Mutating a minibinder against a DUF3127 domain-containing protein

Target, a DUF3127 domain-containing protein from Pseudomonadota: MAVLEGNVAFVNLDEHEVYQGQSTGKYSLVLSLESADADKLAEQGVKLREYEGTKQRKFASKYDVPLFDAEGMDFNGRLTRGSKVRIAYQEGQEHPVHGVSTYLNKVKVLELAEAADGGGDF

Starting binder, 65 residues: NSMDRFLARLLREVAERLTRMHEAGIPMTEDERAFFSYWRSGRLDLDNEADQDYLMDFAKENGGR

Co-folded model of the target and the binder:
């Protein structure tokens, strides 16, 4: 189990991700990563996507993902885009074309963002 | 089940689009060629979780062409 920090680009941790009206059966978190961390994942065989000059990676789980606040207590809010997090994750076996899978184990919310559309629900 | 029907439909739509591109001589990106080759060679298995993920991620990232 490895640890990584990043900023939330997309989040589906309350309910499974939905694609074209179909539940994928998985929770997911997409992080924007610093170049050093992105390079580390790439060296391990993980495929990354670049969006507006920033490397991003999705981490997914079939199981509920526990969230914690910066003090390590249960996080009871809603994680928002732009928030800074630290995750615990695992790598899977390498797919011949799609690369090494990344599974999400838990999330620590280091700094909760007040996004224009989401931050007001606190 | 609905996931099986969804994946089969998604694969049909993606494969038909890529086949039309191939037949029309429209250049594919590296990602499109990799998926097309993987599917055409018979390696894509809709009962395999990694292949399901590959299909859905490919469709999401390359849809709308």
């Amino acid at each position: 189990m490895a640890v990584l920090e990043g900023n939330v680009a997309f989040v589906n941790l309350d309910e499974h991700e939905v694609y074209q009206g179909q539940s994928t059966g998985k929770y997911s978190l997409v992080l924007s990563l610093e170049s050093a961390d992105a390079d580390k994942l790439a060296e391990q065989g993980v495929k990354l996507r670049e969006y507006e000059g920033t490397k991003q990676r999705k981490f997914a789980s079939k199981y509920d993902v526990p969230l914690f606040d910066a003090e390590g207590m249960d996080f009871n809010g809603r994680l928002t885009r732009g928030s800074k997090v630290r995750i615990a994750y695992q790598e899977g076996q390498e797919h011949p074309v799609h690369g090494v899978s990344t599974y999400l184990n838990k999330v620590k919310v280091l700094e909760l963002a007040e996004a224009a559309d989401g931050g007001g629900d606190f | 089940n609905s996931m099986d029907r969804f994946l089969a439909r998604l694969l049909r739509e993606v494969a038909e689009r890529l086949t039309r591109m191939h037949e029309a001589g429209i250049p594919m990106t590296e990602d499109e060629r990799a998926f097309f080759s993987y599917w055409r060679s018979g390696r894509l298995d809709l009962d395999n979780e990694a292949d399901q993920d590959y299909l859905m991620d490919f469709a999401k990232e390359n849809g709308g062409r």

The target site consists mostly of loops. One carries E17, Y19, Q20, Q22 and T24, another carries H95, P96, V97 and H98, and K26, R49, K58 and K62 supply positive charge. All structures and binding outcomes here come from computation, not experiment.

Each variant is made from the template, the best design so far, and compared with it. Mutated residues always belong to the binder, and the partners they touch belong to the target.

Problem. Binder E49 forms salt bridges with target K26 and K62, K60 with E17, and E61 with R49. A59 and K60 lie against Y19. What do E49Q, A59L, K60R and E61Q do?

Solution. Computed binding goes down sharply. L59 still touches Y19, while R60 keeps E17 but leaves Y19. Both glutamines lose their salt bridges, so poorer charge pairing is a likely contributor.

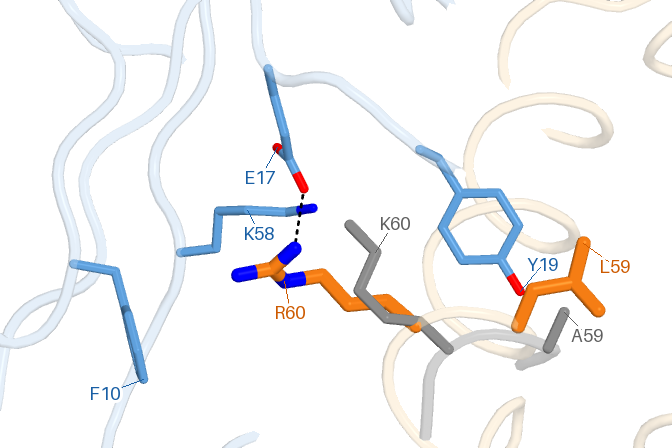
K60R and A59L beside target E17, Y19 and K58, with old side chains gray, new ones orange and target residues blue. Throughout, dashed lines are the polar contacts of just the one model drawn; the discussion ignores those that don't recur across predictions.

Problem. S2 grazes target Q22, A50 grazes H95, Y54 rests on H95, V97 and H98, and K60 meets E17 and Y19. How does a variant with S2H, A50T, Y54L and K60R fare?

Solution. It roughly ties in silico, so the template stays. L54 keeps V97 and H98, T50 reaches both histidines, and R60 preserves the lysine's contacts. Binder D57 loses H98. Threonine may compensate for the smaller side chain at 54.

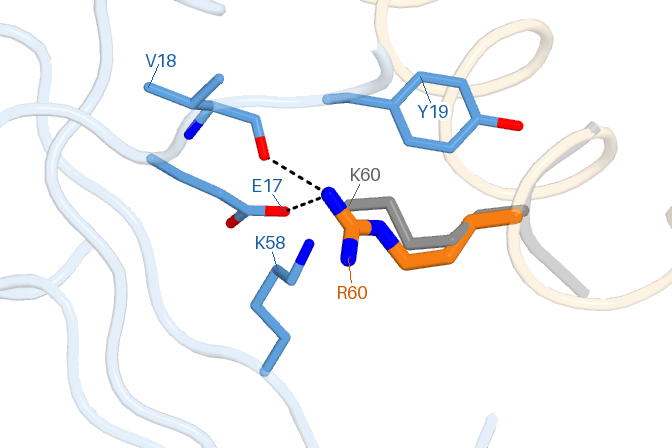
K60R with target E17, Y19 and K58.

Problem. M3 touches target Q22 and T24, and A34 skims V97. Y38 covers H95, P96 and V97 and, like D51, hydrogen-bonds to H95. What follows from M3G, A34S, Y38V and D51E?

Solution. The variant underperforms badly in silico and cannot be placed reliably on the target. Valine lacks tyrosine's reach and hydroxyl, which may loosen the hold on the histidine loop, though no mutation is isolated.

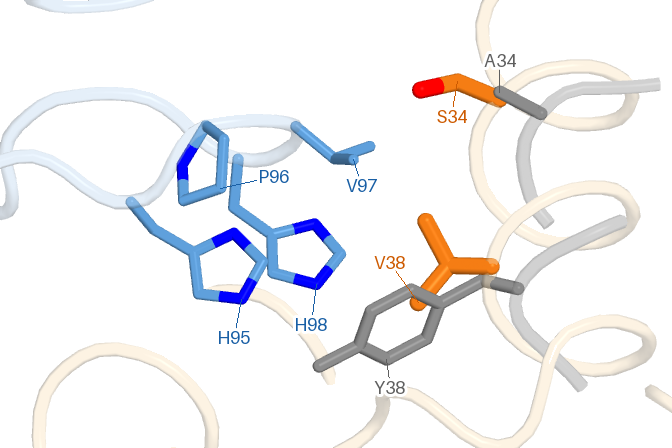
Y38V and A34S near target H95, P96, V97 and H98.

Problem. S2 brushes target Q22, F6 meets Y19, Q20 and Q22, Y54 lies on the histidine loop, and A59 touches Y19. What about S2V, F6L, Y54V and A59P?

Solution. The set is predicted to impair binding severely, leaving the binder's placement uncertain. Proline and valine both suit helices poorly and may disturb helix 3.

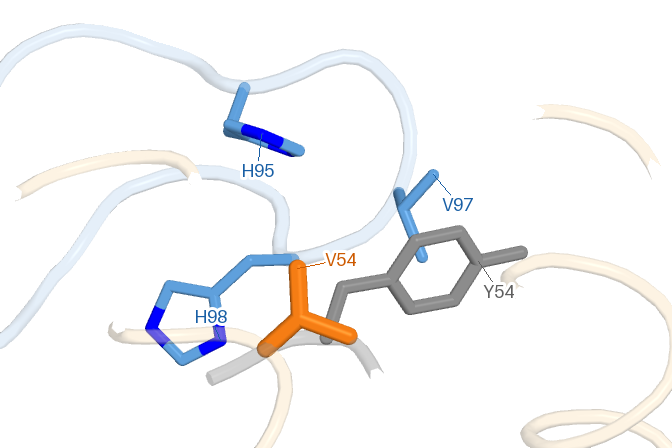
Y54V with target H95, V97 and H98.

Problem. F6 sits against the target's Y19 loop and loop residue R43 against P96, while D53 pairs with K26 and K60 with E17. How do F6R, R43F, D53F and K60R compare?

Solution. Computed binding drops steeply, and no dependable complex emerges. K60R appears in an earlier tolerated set, so suspicion falls more on the others, including the lost ring at 6 and lost charge at 53.

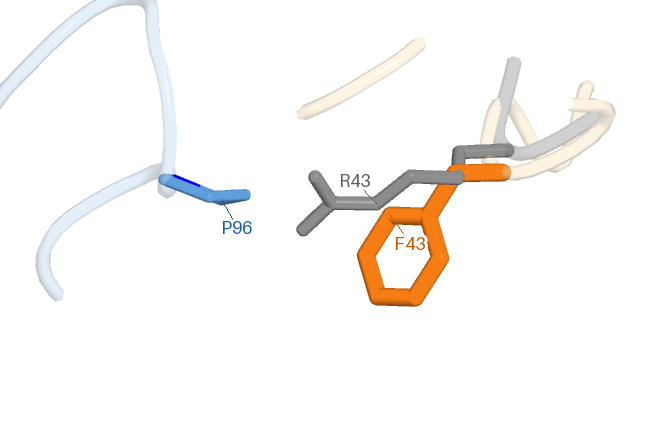
R43F near target P96, overlaid on the template's pose.

Problem. M21 and S41 have no lasting target contact, and A50 grazes H95. K60 engages E17 and Y19 and lies near target K58. What do M21L, S41A, A50Q and K60M do?

Solution. They are predicted to improve binding, and all four enter the template. Q50 hydrogen-bonds to the backbone of target Q93. M60 gives up the E17 salt bridge and a backbone hydrogen bond to Y19, but stays against that ring. The Q93 bond and relief of repulsion from K58 may both help.

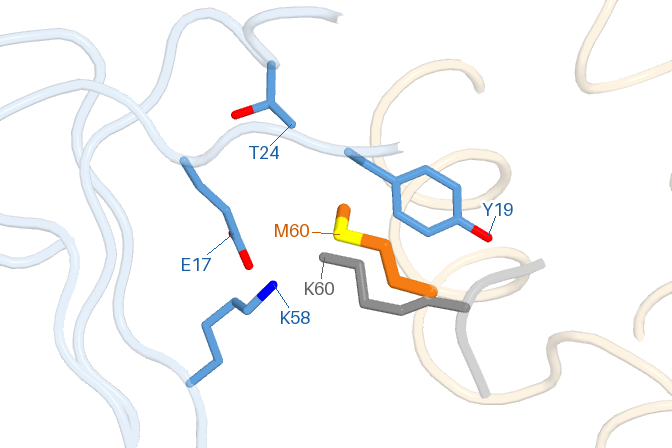
K60M among target E17, Y19, T24 and K58.

Problem. M3 now touches target T24, Q50 bonds to Q93, and Y54 contacts H95, V97 and H98. What happens with M3F, Q50E and Y54A?

Solution. Computed binding is essentially unchanged, and the template stands. E50 loses Q93, F3 makes only glancing contacts, and A54 retains V97 and H98. Binder Y38 loses its hydrogen bond. New contacts, including binder D31 with target K47 and binder F35 with V97, may offset these losses.

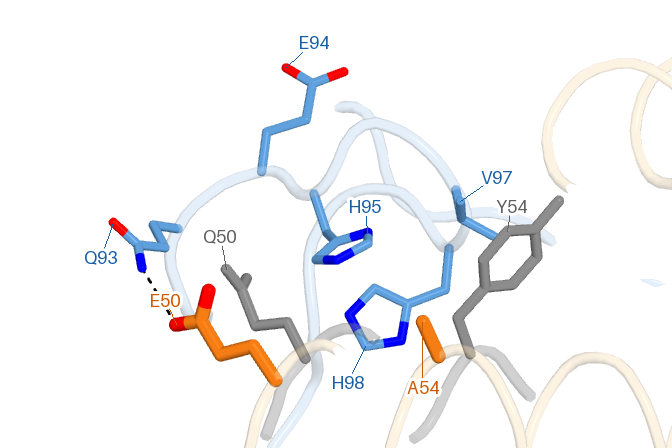
Y54A and Q50E beside target Q93, H95, V97 and H98.

Problem. F6 leans on target Q22, while Q50 and D51 hydrogen-bond to Q93 and H95 respectively. What is the effect of F6V, Q50K and D51L?

Solution. In silico this variant greatly underperforms, with no trustworthy binding position. Replacing neighboring hydrogen-bonding residues on helix 3 while shrinking F6 plausibly loosens the grip on both target loops.

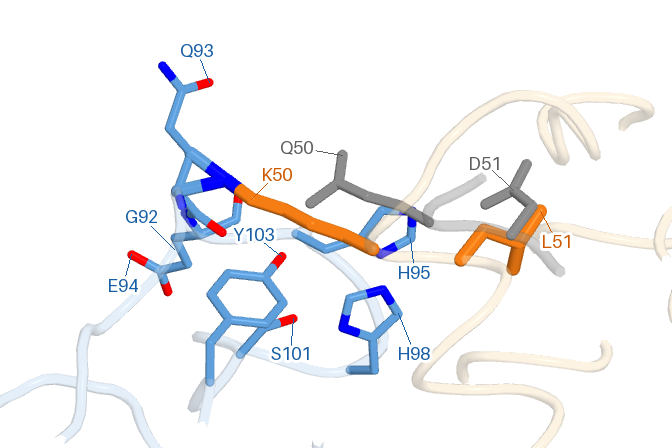
Q50K and D51L near target Q93, H95 and H98.

Problem. D51 bonds to target H95 and D57 to H98, with Y54 against both histidines and V97. How do D51H, Y54E and D57E fare?

Solution. A large loss of binding is predicted. H51 has no stable partner, and binder Q50 loses Q93. E54 bonds to both histidines but leaves V97, and E57 trades H98 for a K58 salt bridge. Charge at 54 may suit this partly nonpolar patch poorly.

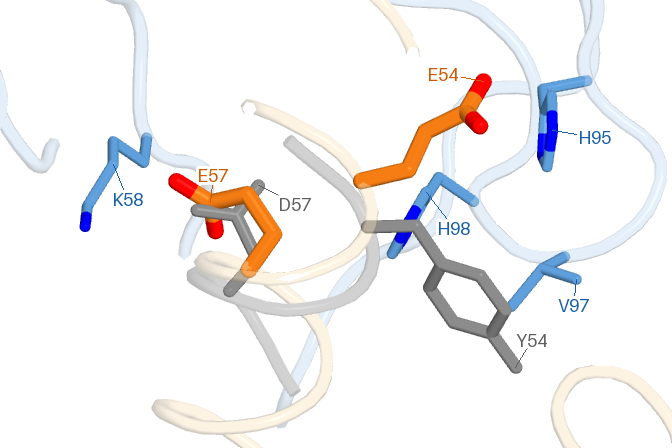
Y54E and D57E with target K58, H95, V97 and H98.

Problem. L10 skims target Y19 and Q20, and E13 skims Q20. Y38 holds H95 and V97, while A59 touches Y19 and makes a backbone hydrogen bond to it. What do L10Y, E13Y, Y38N and A59P do?

Solution. Computed binding goes far down, and the bound arrangement is unresolved. Asparagine probably cannot replace the ring at 38, and proline may distort the backbone beside Y19.

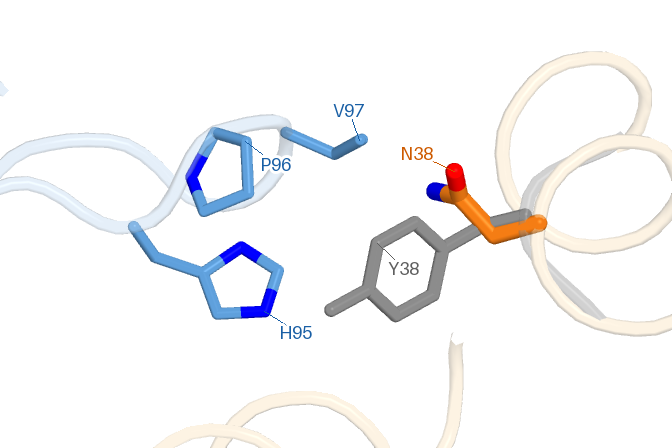
Y38N near target H95, P96 and V97, overlaid on the template's pose.

Problem. M3, in helix 1, touches target T24, while loop residues L44 and G64 lack persistent target contacts. What comes of M3F, L44F and G64P?

Solution. This variant outperforms the template in silico and replaces it. F3 lies against Q22, and binder E49 gains a salt bridge to K26. F44 and P64 still lack steady partners. M3F also appears in an earlier tie, so the loop mutations may matter, perhaps by steadying the fold. The contacts do not settle this.

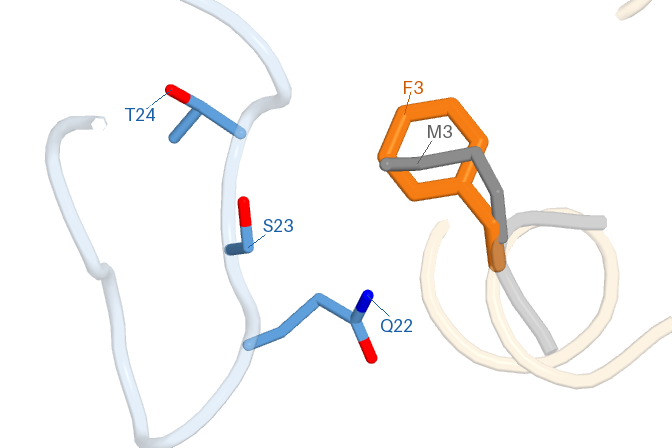
M3F beside target Q22, S23 and T24.

Problem. F6 contacts target Q22, L10 contacts Y19, and D53 forms a salt bridge with K26. What about F6I, L10V and D53N?

Solution. Together they are predicted to impair binding greatly, even though I6 touches Y19, Q20 and Q22 and V10 keeps Y19. N53 only hydrogen-bonds to K26, and binder Y38 and D57 lose their bonds to the histidines. Each histidine bond has proved dispensable alone, so the cost may lie in their joint loss or the missing charge.

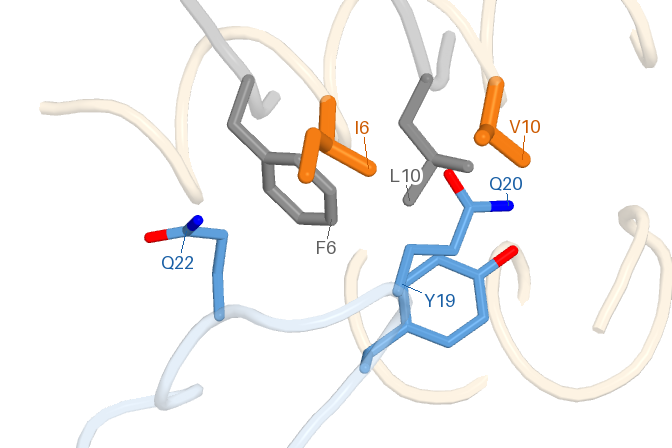
F6I and L10V with target Y19, Q20 and Q22.

Problem. F3 and F6 rest on target Q22, E13 brushes Q20, and D51 bonds to H95. How do F3S, F6L, E13Q and D51L compare?

Solution. Computed binding falls heavily. S3 and Q13 only graze the target, L6 meets Q22 and T24, and L51 touches H95 without a hydrogen bond. Binder Y54 loses H95 and D57 loses H98, suggesting a poorer fit on the histidine loop.

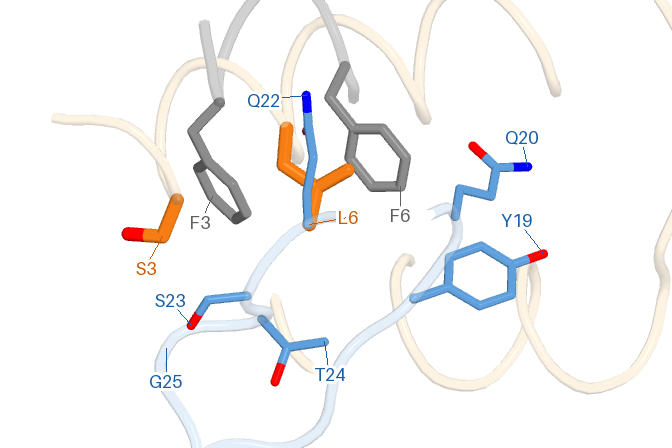
F6L and F3S near target Q22, S23, T24 and G25.

Problem. Q50 bonds to target Q93, Y54 covers the histidine loop, A59 meets Y19, and M60 touches E17 and Y19. What follows from Q50M, Y54R, A59L and M60I?

Solution. The variant underperforms by a wide margin in silico and finds no convincing placement. Methionine cannot reproduce glutamine's side-chain hydrogen bond, and arginine may be unwelcome at an already positive site.

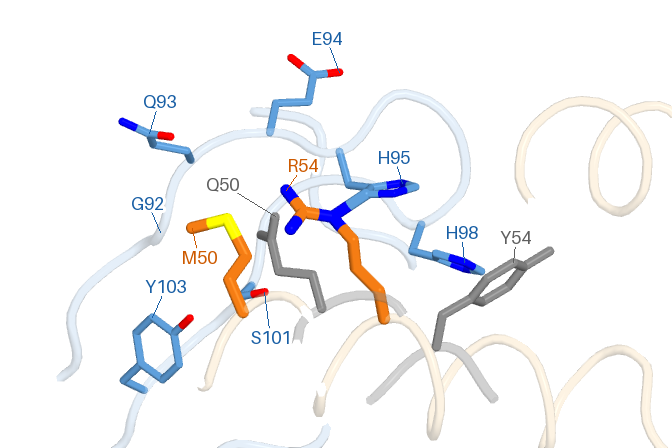
Y54R and Q50M beside target Q93, H95 and H98.

Problem. E13 grazes target Q20, M60 contacts E17 and Y19, and E61 lies along R49 with a backbone hydrogen bond. What do E13N, M60I and E61Y do?

Solution. Computed binding goes down. N13 has no steady contact, I60 keeps only Y19, and Y61 touches R49 without the hydrogen bond. Branched isoleucine may fit less well than flexible methionine, and tyrosine removes a charge complementary to R49.

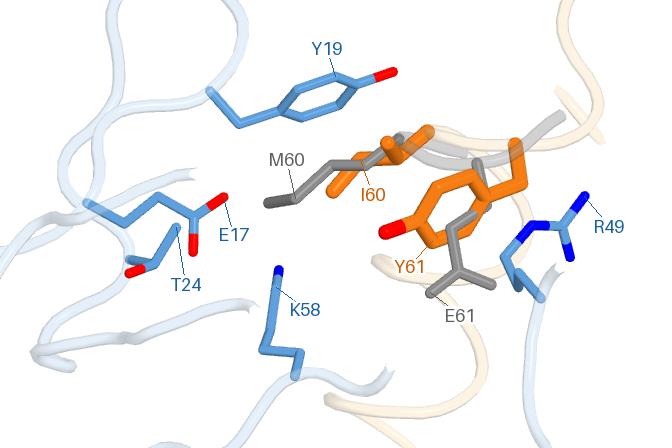
M60I and E61Y with target E17, Y19 and R49.

Problem. Y38 and D51 hydrogen-bond to target H95, and Y38 and Y54 both lie against H95 and V97. What is the effect of Y38K, D51S and Y54R?

Solution. These mutations are predicted to impair binding strongly, and the complex is too uncertain to read. Losing both rings and an acid while adding positive charges probably undoes the fit around H95.

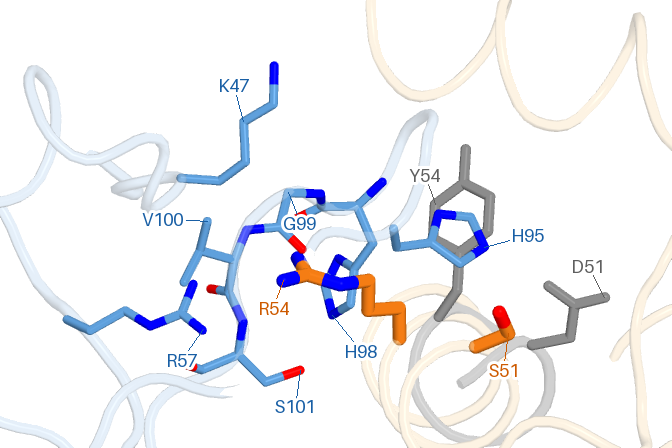
Y54R and D51S near target H95, H98 and S101, overlaid on the template's pose.

The best design carries M3F, M21L, S41A, L44F, A50Q, K60M and G64P, outperforms the start in silico, and has a confidently modelled interface: NSFDRFLARLLREVAERLTRLHEAGIPMTEDERAFFSYWRAGRFDLDNEQDQDYLMDFAMENGPR

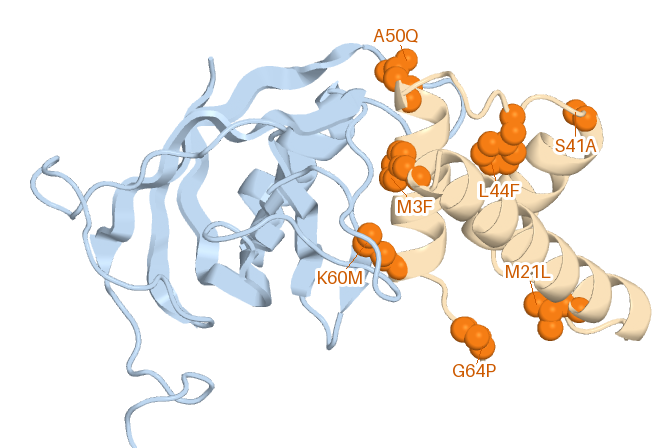
The final complex, with the target pale blue, the binder pale orange and side chains that differ from the start as orange spheres.

The predictions favor an acidic helix 3, with binder E49 and D53 facing target K26, D57 facing K58 and H98, and E61 beside R49. At the histidine loop they favor binder Y38 and D51 around H95, and glutamine at 50 to reach the Q93 backbone. Binder position 54 keeps tyrosine, though leucine and alanine appear in tolerated sets. The target's Y19 is best served by nonpolar L10, small A59 and flexible, uncharged M60, and its Q22 by aromatic F3 and F6.

Because the mutations come in groups, each single-position lesson is an inference. With that caution, the predictions favor leaving binder F6, Y38, D51 and D53 intact, and avoiding charge at 54, leucine or proline at 59, and removal of the acids that face the target's positive residues.